User: The target is the STAS/SEC14 domain-containing protein from Nonlabens, and the binder is an antibody Fv.
Target sequence: MIKLIAVENPEILAFKVIQELEKDDVDWLIERIAKREKRQDESVLLYVEFEDFGELTITRIWDHFKMLLNHIMELLATVKKIAVVTSNISLREKLSMEFKIVPKIAFNSFDLHEKDVAADWLVKEK
Starting Fv, heavy chain (H:) and light chain (L:), each numbered straight through from its first residue: VH: EVQLVESGGGLVQPGGSLRLSCAASGFFFDVFISHWVRQSPGKGLEWVARINFSSGSTRYADSVKGRFTISADTSKNTAYLQMNSLRAEDTAIYYCSRSNALLPNYLVYWGQGTLVTVSS VL: DIQMTQSPILLSASVGDRVTITCRASQDISNKLAWYQQRTNGSPRLLIYSASYLLSGVPSRFSGSRSGTDFTLTISSLQPEDIADYYCQQVYSDPFTFGAGTKVEIK

The two are predicted to dock like this:
């Protein structure tokens, strides 16, 4: 289940993953990103926050989050930056490794205590 | 750092069997697609098979379907290619490769290859 | 199966030359094309994914482009270390077929 986070910057799409991330949630996010791409020439900045989850939930979240990221990498050219906020160190390390070799999108991850740092980083020009 | 090491190649007679192994290190999660690609002077590079470690889903090239079986042992971070009913045209260098999670169908990481020779 | 027709088979050029390798898909594959470099006695190395995006650590003299089903790998200024075989591969549908390869050598 996802919950939108209201932000003033129109380039930012911010959401929080609650309990789990399902295929329907992924499809909904993809549609929202695609609508922004069609309406505007502006880039999309993604802010994704995860609640603390158990190990089984993390596995399911990762599988479905990969679907979103794969779609972004192949179809949606307007996503410039992704900030991920999570307490899960394994997820942060995994994402860091995967984005290291793919410079198309600027990526960074932050702890749950660093939400403001993540938001500030996301709006930096570089 | 990510490393892939193939082993199990060698000389075998037609109709024989070999089992190739691909040991991986430097991965945090073992939820990747592992591929086998072979290379011969007559055919160049040929994709052979893939396995998704998390789902167990497998796919094969028509040239090897029914004769080759790809498998994985996630506890050892190792993929395997069981090759049965080998033919002379199976002679090649066999590479294992793994995708990146963001690029699931692209062959991002490659081993050094292991030679399989099928000859009388 | 999707056929990948790669040309030329052999390319001889001087250091500093701009070289171009082409690959044609037998059907639409969107941008789902990879370019690989393979040096003598080496393993293939992924250079370009999604037709035009360089992998991290690939020199900026390499570039890829797409026009319909025609794909191009360009080296803007050939260097001695670029002596290798180059392969395209479609990753649109199984089986993920390769082009026949292009050998690049220095005159």
Every structure and every verdict on binding here is computed; nothing has been tested at the bench. First variant: H:V31D, in CDR-H1. What does this substitution do to the binder's affinity for the target?

Model: It is predicted to raise it, so D31 joins the template. V31 makes no steady contact with the target. D31 hydrogen-bonds to the target's W62, packs against it, and forms a salt bridge with the target's K94. The likely reason is charge: an acidic side chain suits a surface carrying lysines, where valine offers nothing to pair with them.

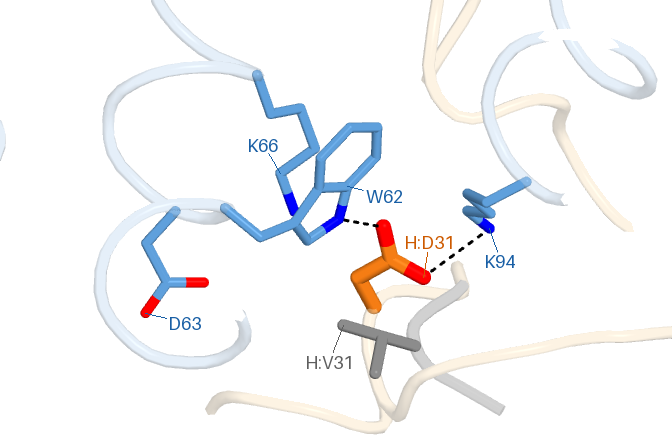
H:V31D, with the old side chain in gray, the new one in orange, and target residues W62, D63, K66 and K94 in blue. Throughout, dashed lines are the polar contacts of just the one model drawn; only those that persist from model to model count as bonds in the text.

User: Same position, now from the D31 template: H:D31I. Does the binder become less sticky toward the target?

Model: Yes, less sticky, by prediction, and the template keeps D31. I31 has no steady contact, so the W62 hydrogen bond and the K94 salt bridge both go. The neighbouring H:D30 picks up a hydrogen bond to W62 and a salt bridge with the target's K66, but that apparently doesn't make up the loss. Isoleucine has no charge to offer the lysines, which probably explains the drop.

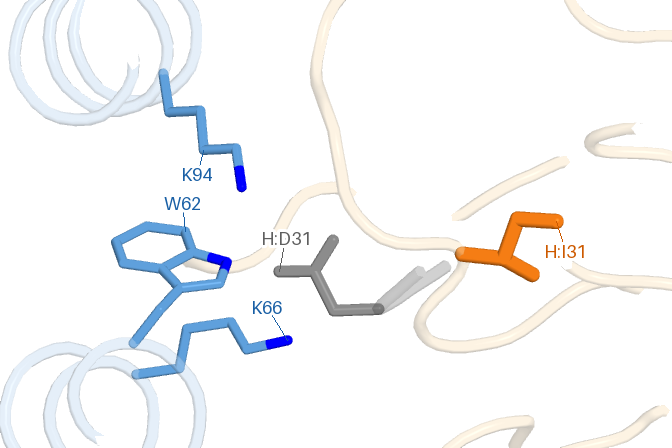
H:D31I beside target residues W62, K66 and K94.

User: On to the light chain: L:Y49R, a framework position. Beneficial, detrimental, or neutral?

Model: Detrimental, and by a large margin in the predictions, so Y49 stays. In the template, Y49 packs against the target's M73. The model can't place R49 reliably, so its contacts can't be read. A plausible reason is that a charged side chain is a poor replacement for an aromatic ring beside a nonpolar methionine.

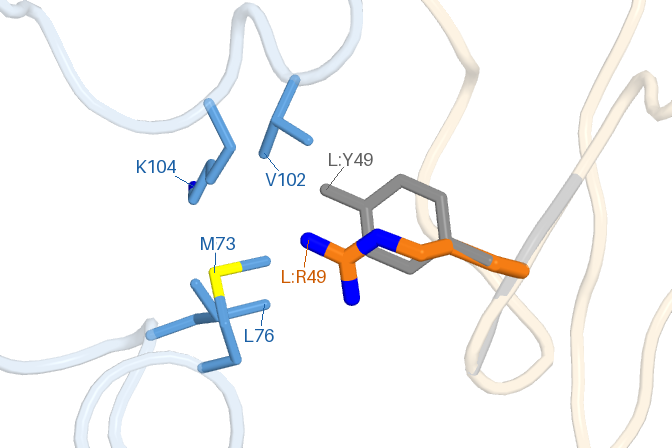
L:Y49R laid onto the earlier design's pose, with target residues M73, L76, V102 and K104.

User: Back to CDR-H1, with H:F29I. Could it give the binder a tighter hold on the target?

Model: No, the predicted hold stays about the same, and F29 is kept. F29 packs against the target's K94, while I29 has no steady contact. H:D31 gains a salt bridge with K66, but H:A101 stops packing on K66 and H:L102 stops packing on M73. F29's own contact seems to matter little, perhaps because these shifts roughly cancel.

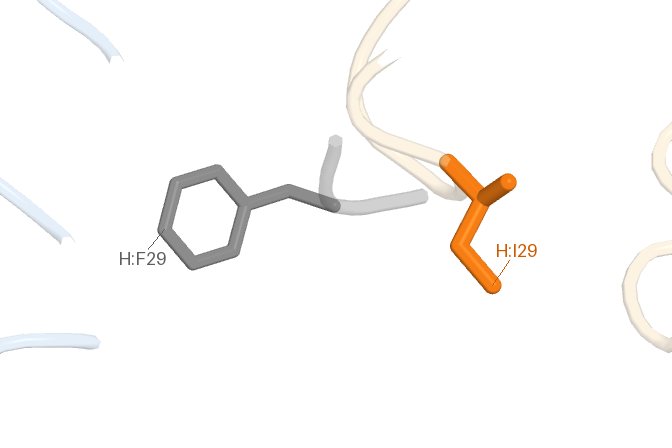
H:F29I, with the old binder laid onto the new pose; no target residue is close enough to be drawn.

User: Now CDR-H3: H:N100H. Does it improve binding, or is it a liability?

Model: It's a predicted liability, so N100 remains. The direct contacts don't say why. Like N100, H100 hydrogen-bonds to both the side chain and the backbone of the target's E98, and packs on E98 and I101. The losses are elsewhere: H:F28 leaves E93 and K94, and H:A101 leaves W62. Histidine's bulkier ring may disturb its surroundings, but that is only a guess.

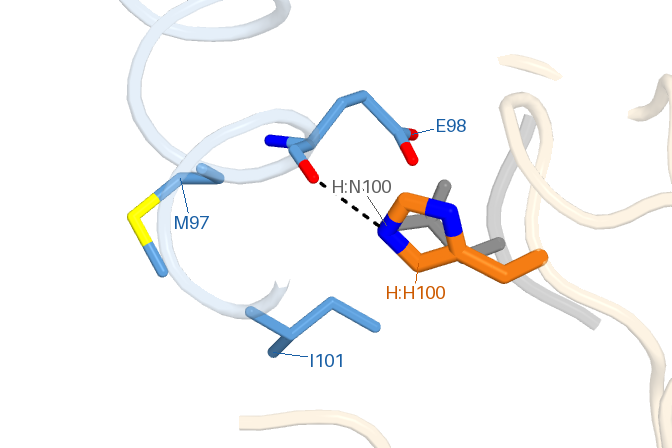
H:N100H near target residues M97, E98 and I101.

User: And H:N100T at that same position: what does it do to affinity?

Model: The predictions have it raising affinity, so T100 enters the template alongside D31. T100 keeps a hydrogen bond to E98 but gives up the one to E98's backbone, along with the packing on E98 and I101. Meanwhile, the backbone of H:L102 gains a hydrogen bond to E98. That may help offset the losses, but the contacts don't fully explain a gain.

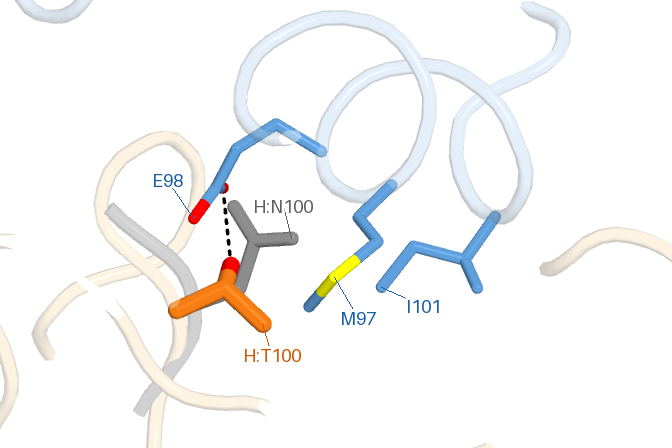
H:N100T near target residues M97, E98 and I101.

User: One residue along, H:A101V. Is the binder less sticky with it?

Model: No, it is predicted to be stickier, and V101 joins D31 and T100 in the template. A101 packs on the target's W62 and E98, and its backbone hydrogen-bonds to E98. V101 keeps all of that and also packs on K66. Valine's larger nonpolar side chain probably covers more of the surface. Contacts also appear farther off: H:T100 with I101, L:Y53 with L76, and L:S56 with P103.

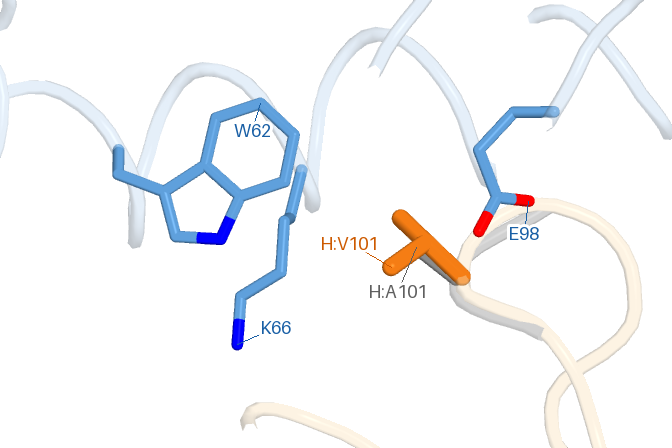
H:A101V against target residues W62, K66 and E98.

User: Return to the light-chain framework with L:Y49D. Which label fits: beneficial, detrimental, or neutral?

Model: Detrimental, according to the predictions, and Y49 stays. In the current template, Y49 packs on both M73 and L76 of the target; D49 has no steady contact. H:L103 gains packing on V102, evidently not enough to compensate. A small acidic side chain has little to offer two nonpolar residues, which fits the poor result for arginine here too.

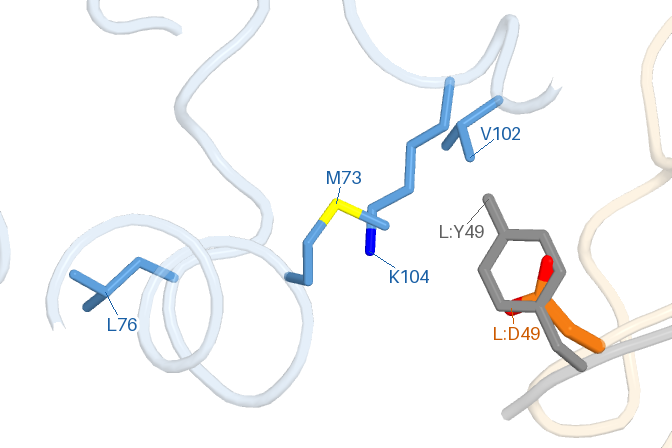
L:Y49D near target residues M73, L76, V102 and K104.

User: In CDR-H1, could H:F28I tighten the hold?

Model: No, the modelled hold is about the same, so F28 is retained. F28 packs on the target's M97. I28 packs on E93 and K94 instead, and its backbone hydrogen-bonds to K94. One modest set of contacts seems to replace another.

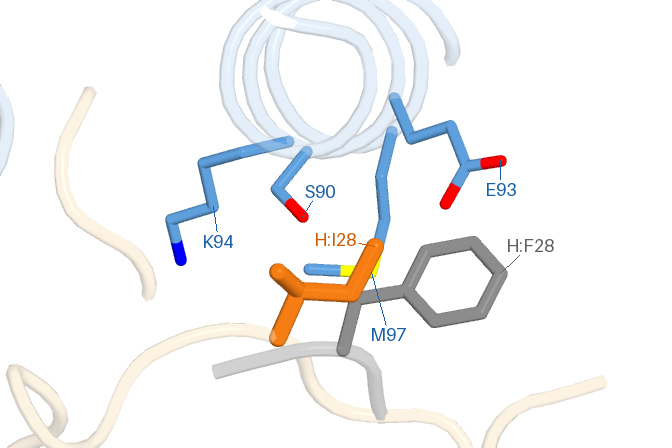
H:F28I near target residues S90, E93, K94 and M97.

User: Position 31 again, this time H:D31L. Improvement or liability?

Model: A liability, by prediction, and D31 stays. In this template, D31 hydrogen-bonds to W62 and both packs on and salt-bridges K66. L31 has no steady contact. H:D30 takes up a salt bridge with K66, H:F29 packs on M97, and the backbone of H:V101 hydrogen-bonds to N70, yet the variant still falls short. As with isoleucine, the missing negative charge is the likeliest cause.

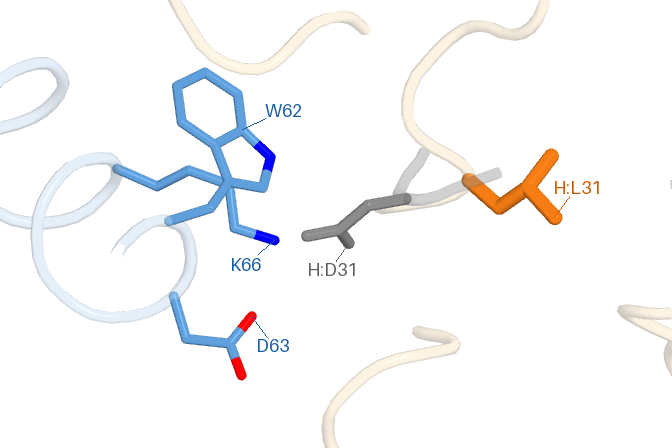
H:D31L near target residues W62, D63 and K66.

User: What would L:Y53L, in CDR-L2, do to affinity?

Model: It is expected to lower it, so Y53 stays. Y53 packs on the target's L76 and K104; L53 loses L76 and keeps only a marginal touch on K104. H:L103 and L:Y49 both gain packing on V102, without rescuing the variant. Leucine is smaller and has no aromatic ring, so it probably covers less here.

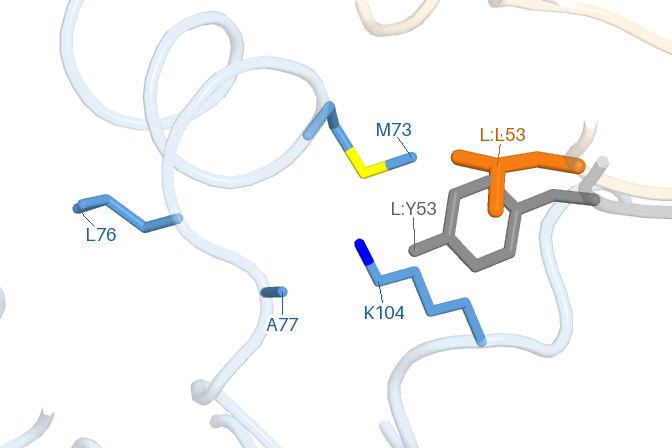
L:Y53L near target residues M73, L76, A77 and K104.

User: Next, L:K32Y in CDR-L1. Does that leave the binder less sticky?

Model: Yes, less sticky in the predictions, and K32 is kept. K32 forms a salt bridge with the target's E74, whereas Y32 makes a hydrogen bond to it. The partner is the same, but tyrosine is neutral, and losing the opposite charge plausibly weakens the pairing.

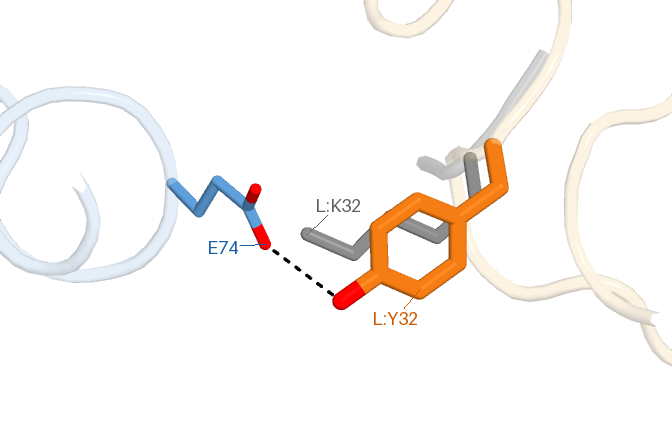
L:K32Y facing target residue E74.

User: Position 28 once more: how would you label H:F28Q?

Model: Neutral, as predicted, so F28 remains. F28's packing on M97 disappears and Q28 makes no steady contact, yet the outcome barely moves. That suggests the M97 contact contributes little.

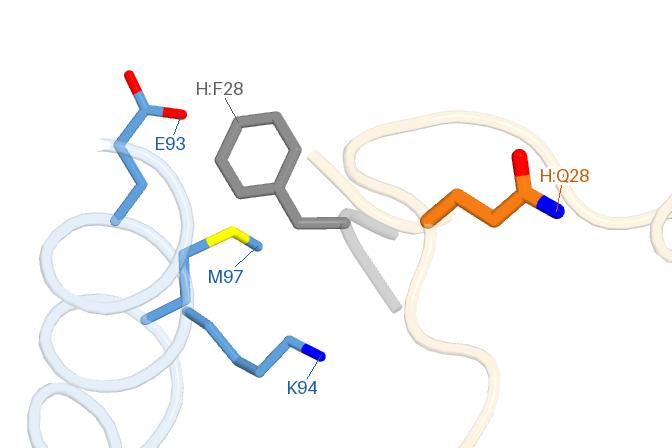
H:F28Q near target residues E93, K94 and M97.

User: And H:F28A: a tighter hold?

Model: No, the predicted hold stays similar, and the template is unchanged. A28 still packs on M97 and adds K94, while the backbone of H:V101 gains a hydrogen bond to N70. Even a very small side chain seems to be tolerated here.

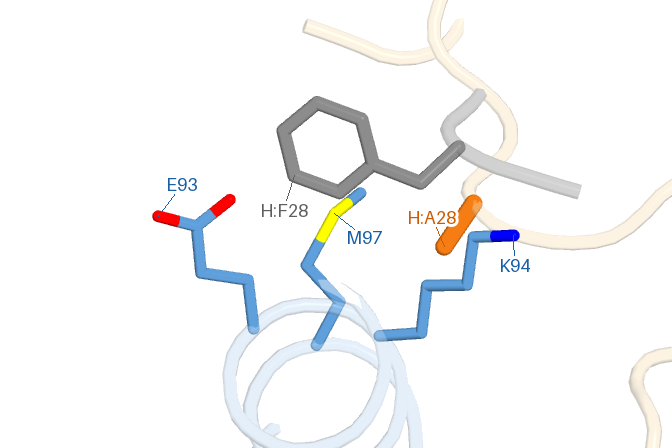
H:F28A near target residues E93, K94 and M97.

User: Which design comes out on top overall?

Model: The template carrying H:V31D, H:N100T and H:A101V, with the light chain unchanged. It is predicted to be far better than the start, and its modelled interface is confident, though whether it really binds is unknown.
Final Fv: VH: EVQLVESGGGLVQPGGSLRLSCAASGFFFDDFISHWVRQSPGKGLEWVARINFSSGSTRYADSVKGRFTISADTSKNTAYLQMNSLRAEDTAIYYCSRSTVLLPNYLVYWGQGTLVTVSS VL: DIQMTQSPILLSASVGDRVTITCRASQDISNKLAWYQQRTNGSPRLLIYSASYLLSGVPSRFSGSRSGTDFTLTISSLQPEDIADYYCQQVYSDPFTFGAGTKVEIK

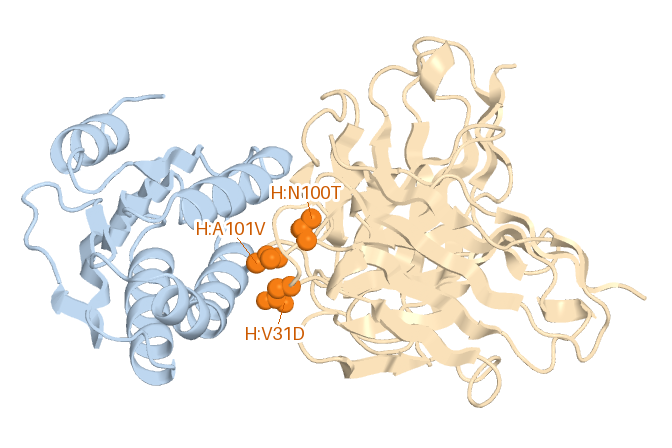
The whole final complex, with the target in pale blue, the binder in pale orange, and the side chains that differ from the start as orange spheres.

User: So what does this target want from a binder?

Model: The predictions favor matching its charges and covering its nonpolar patches. At H:31, they favor an acidic side chain near W62, K66 and K94; valine, isoleucine and leucine all do worse. At L:32, they favor a positive charge facing E74, with a neutral tyrosine falling short.

Y49 and Y53 of the light chain are best left aromatic, since they cover M73, L76 and K104. Avoid a charge of either sign at L:49, and don't trim L:53 to leucine.

In CDR-H3, valine is preferred to alanine at H:101, beside W62, K66 and E98. Threonine is preferred to asparagine or histidine at H:100, though the reason is unclear. H:L102 also touches L69, M73, E98, F99 and V102, but no substitution tests it.

H:28 and H:29 look forgiving. Phenylalanine, isoleucine, glutamine and alanine rank alike at H:28, as do phenylalanine and isoleucine at H:29, so changes there seem unlikely to gain much.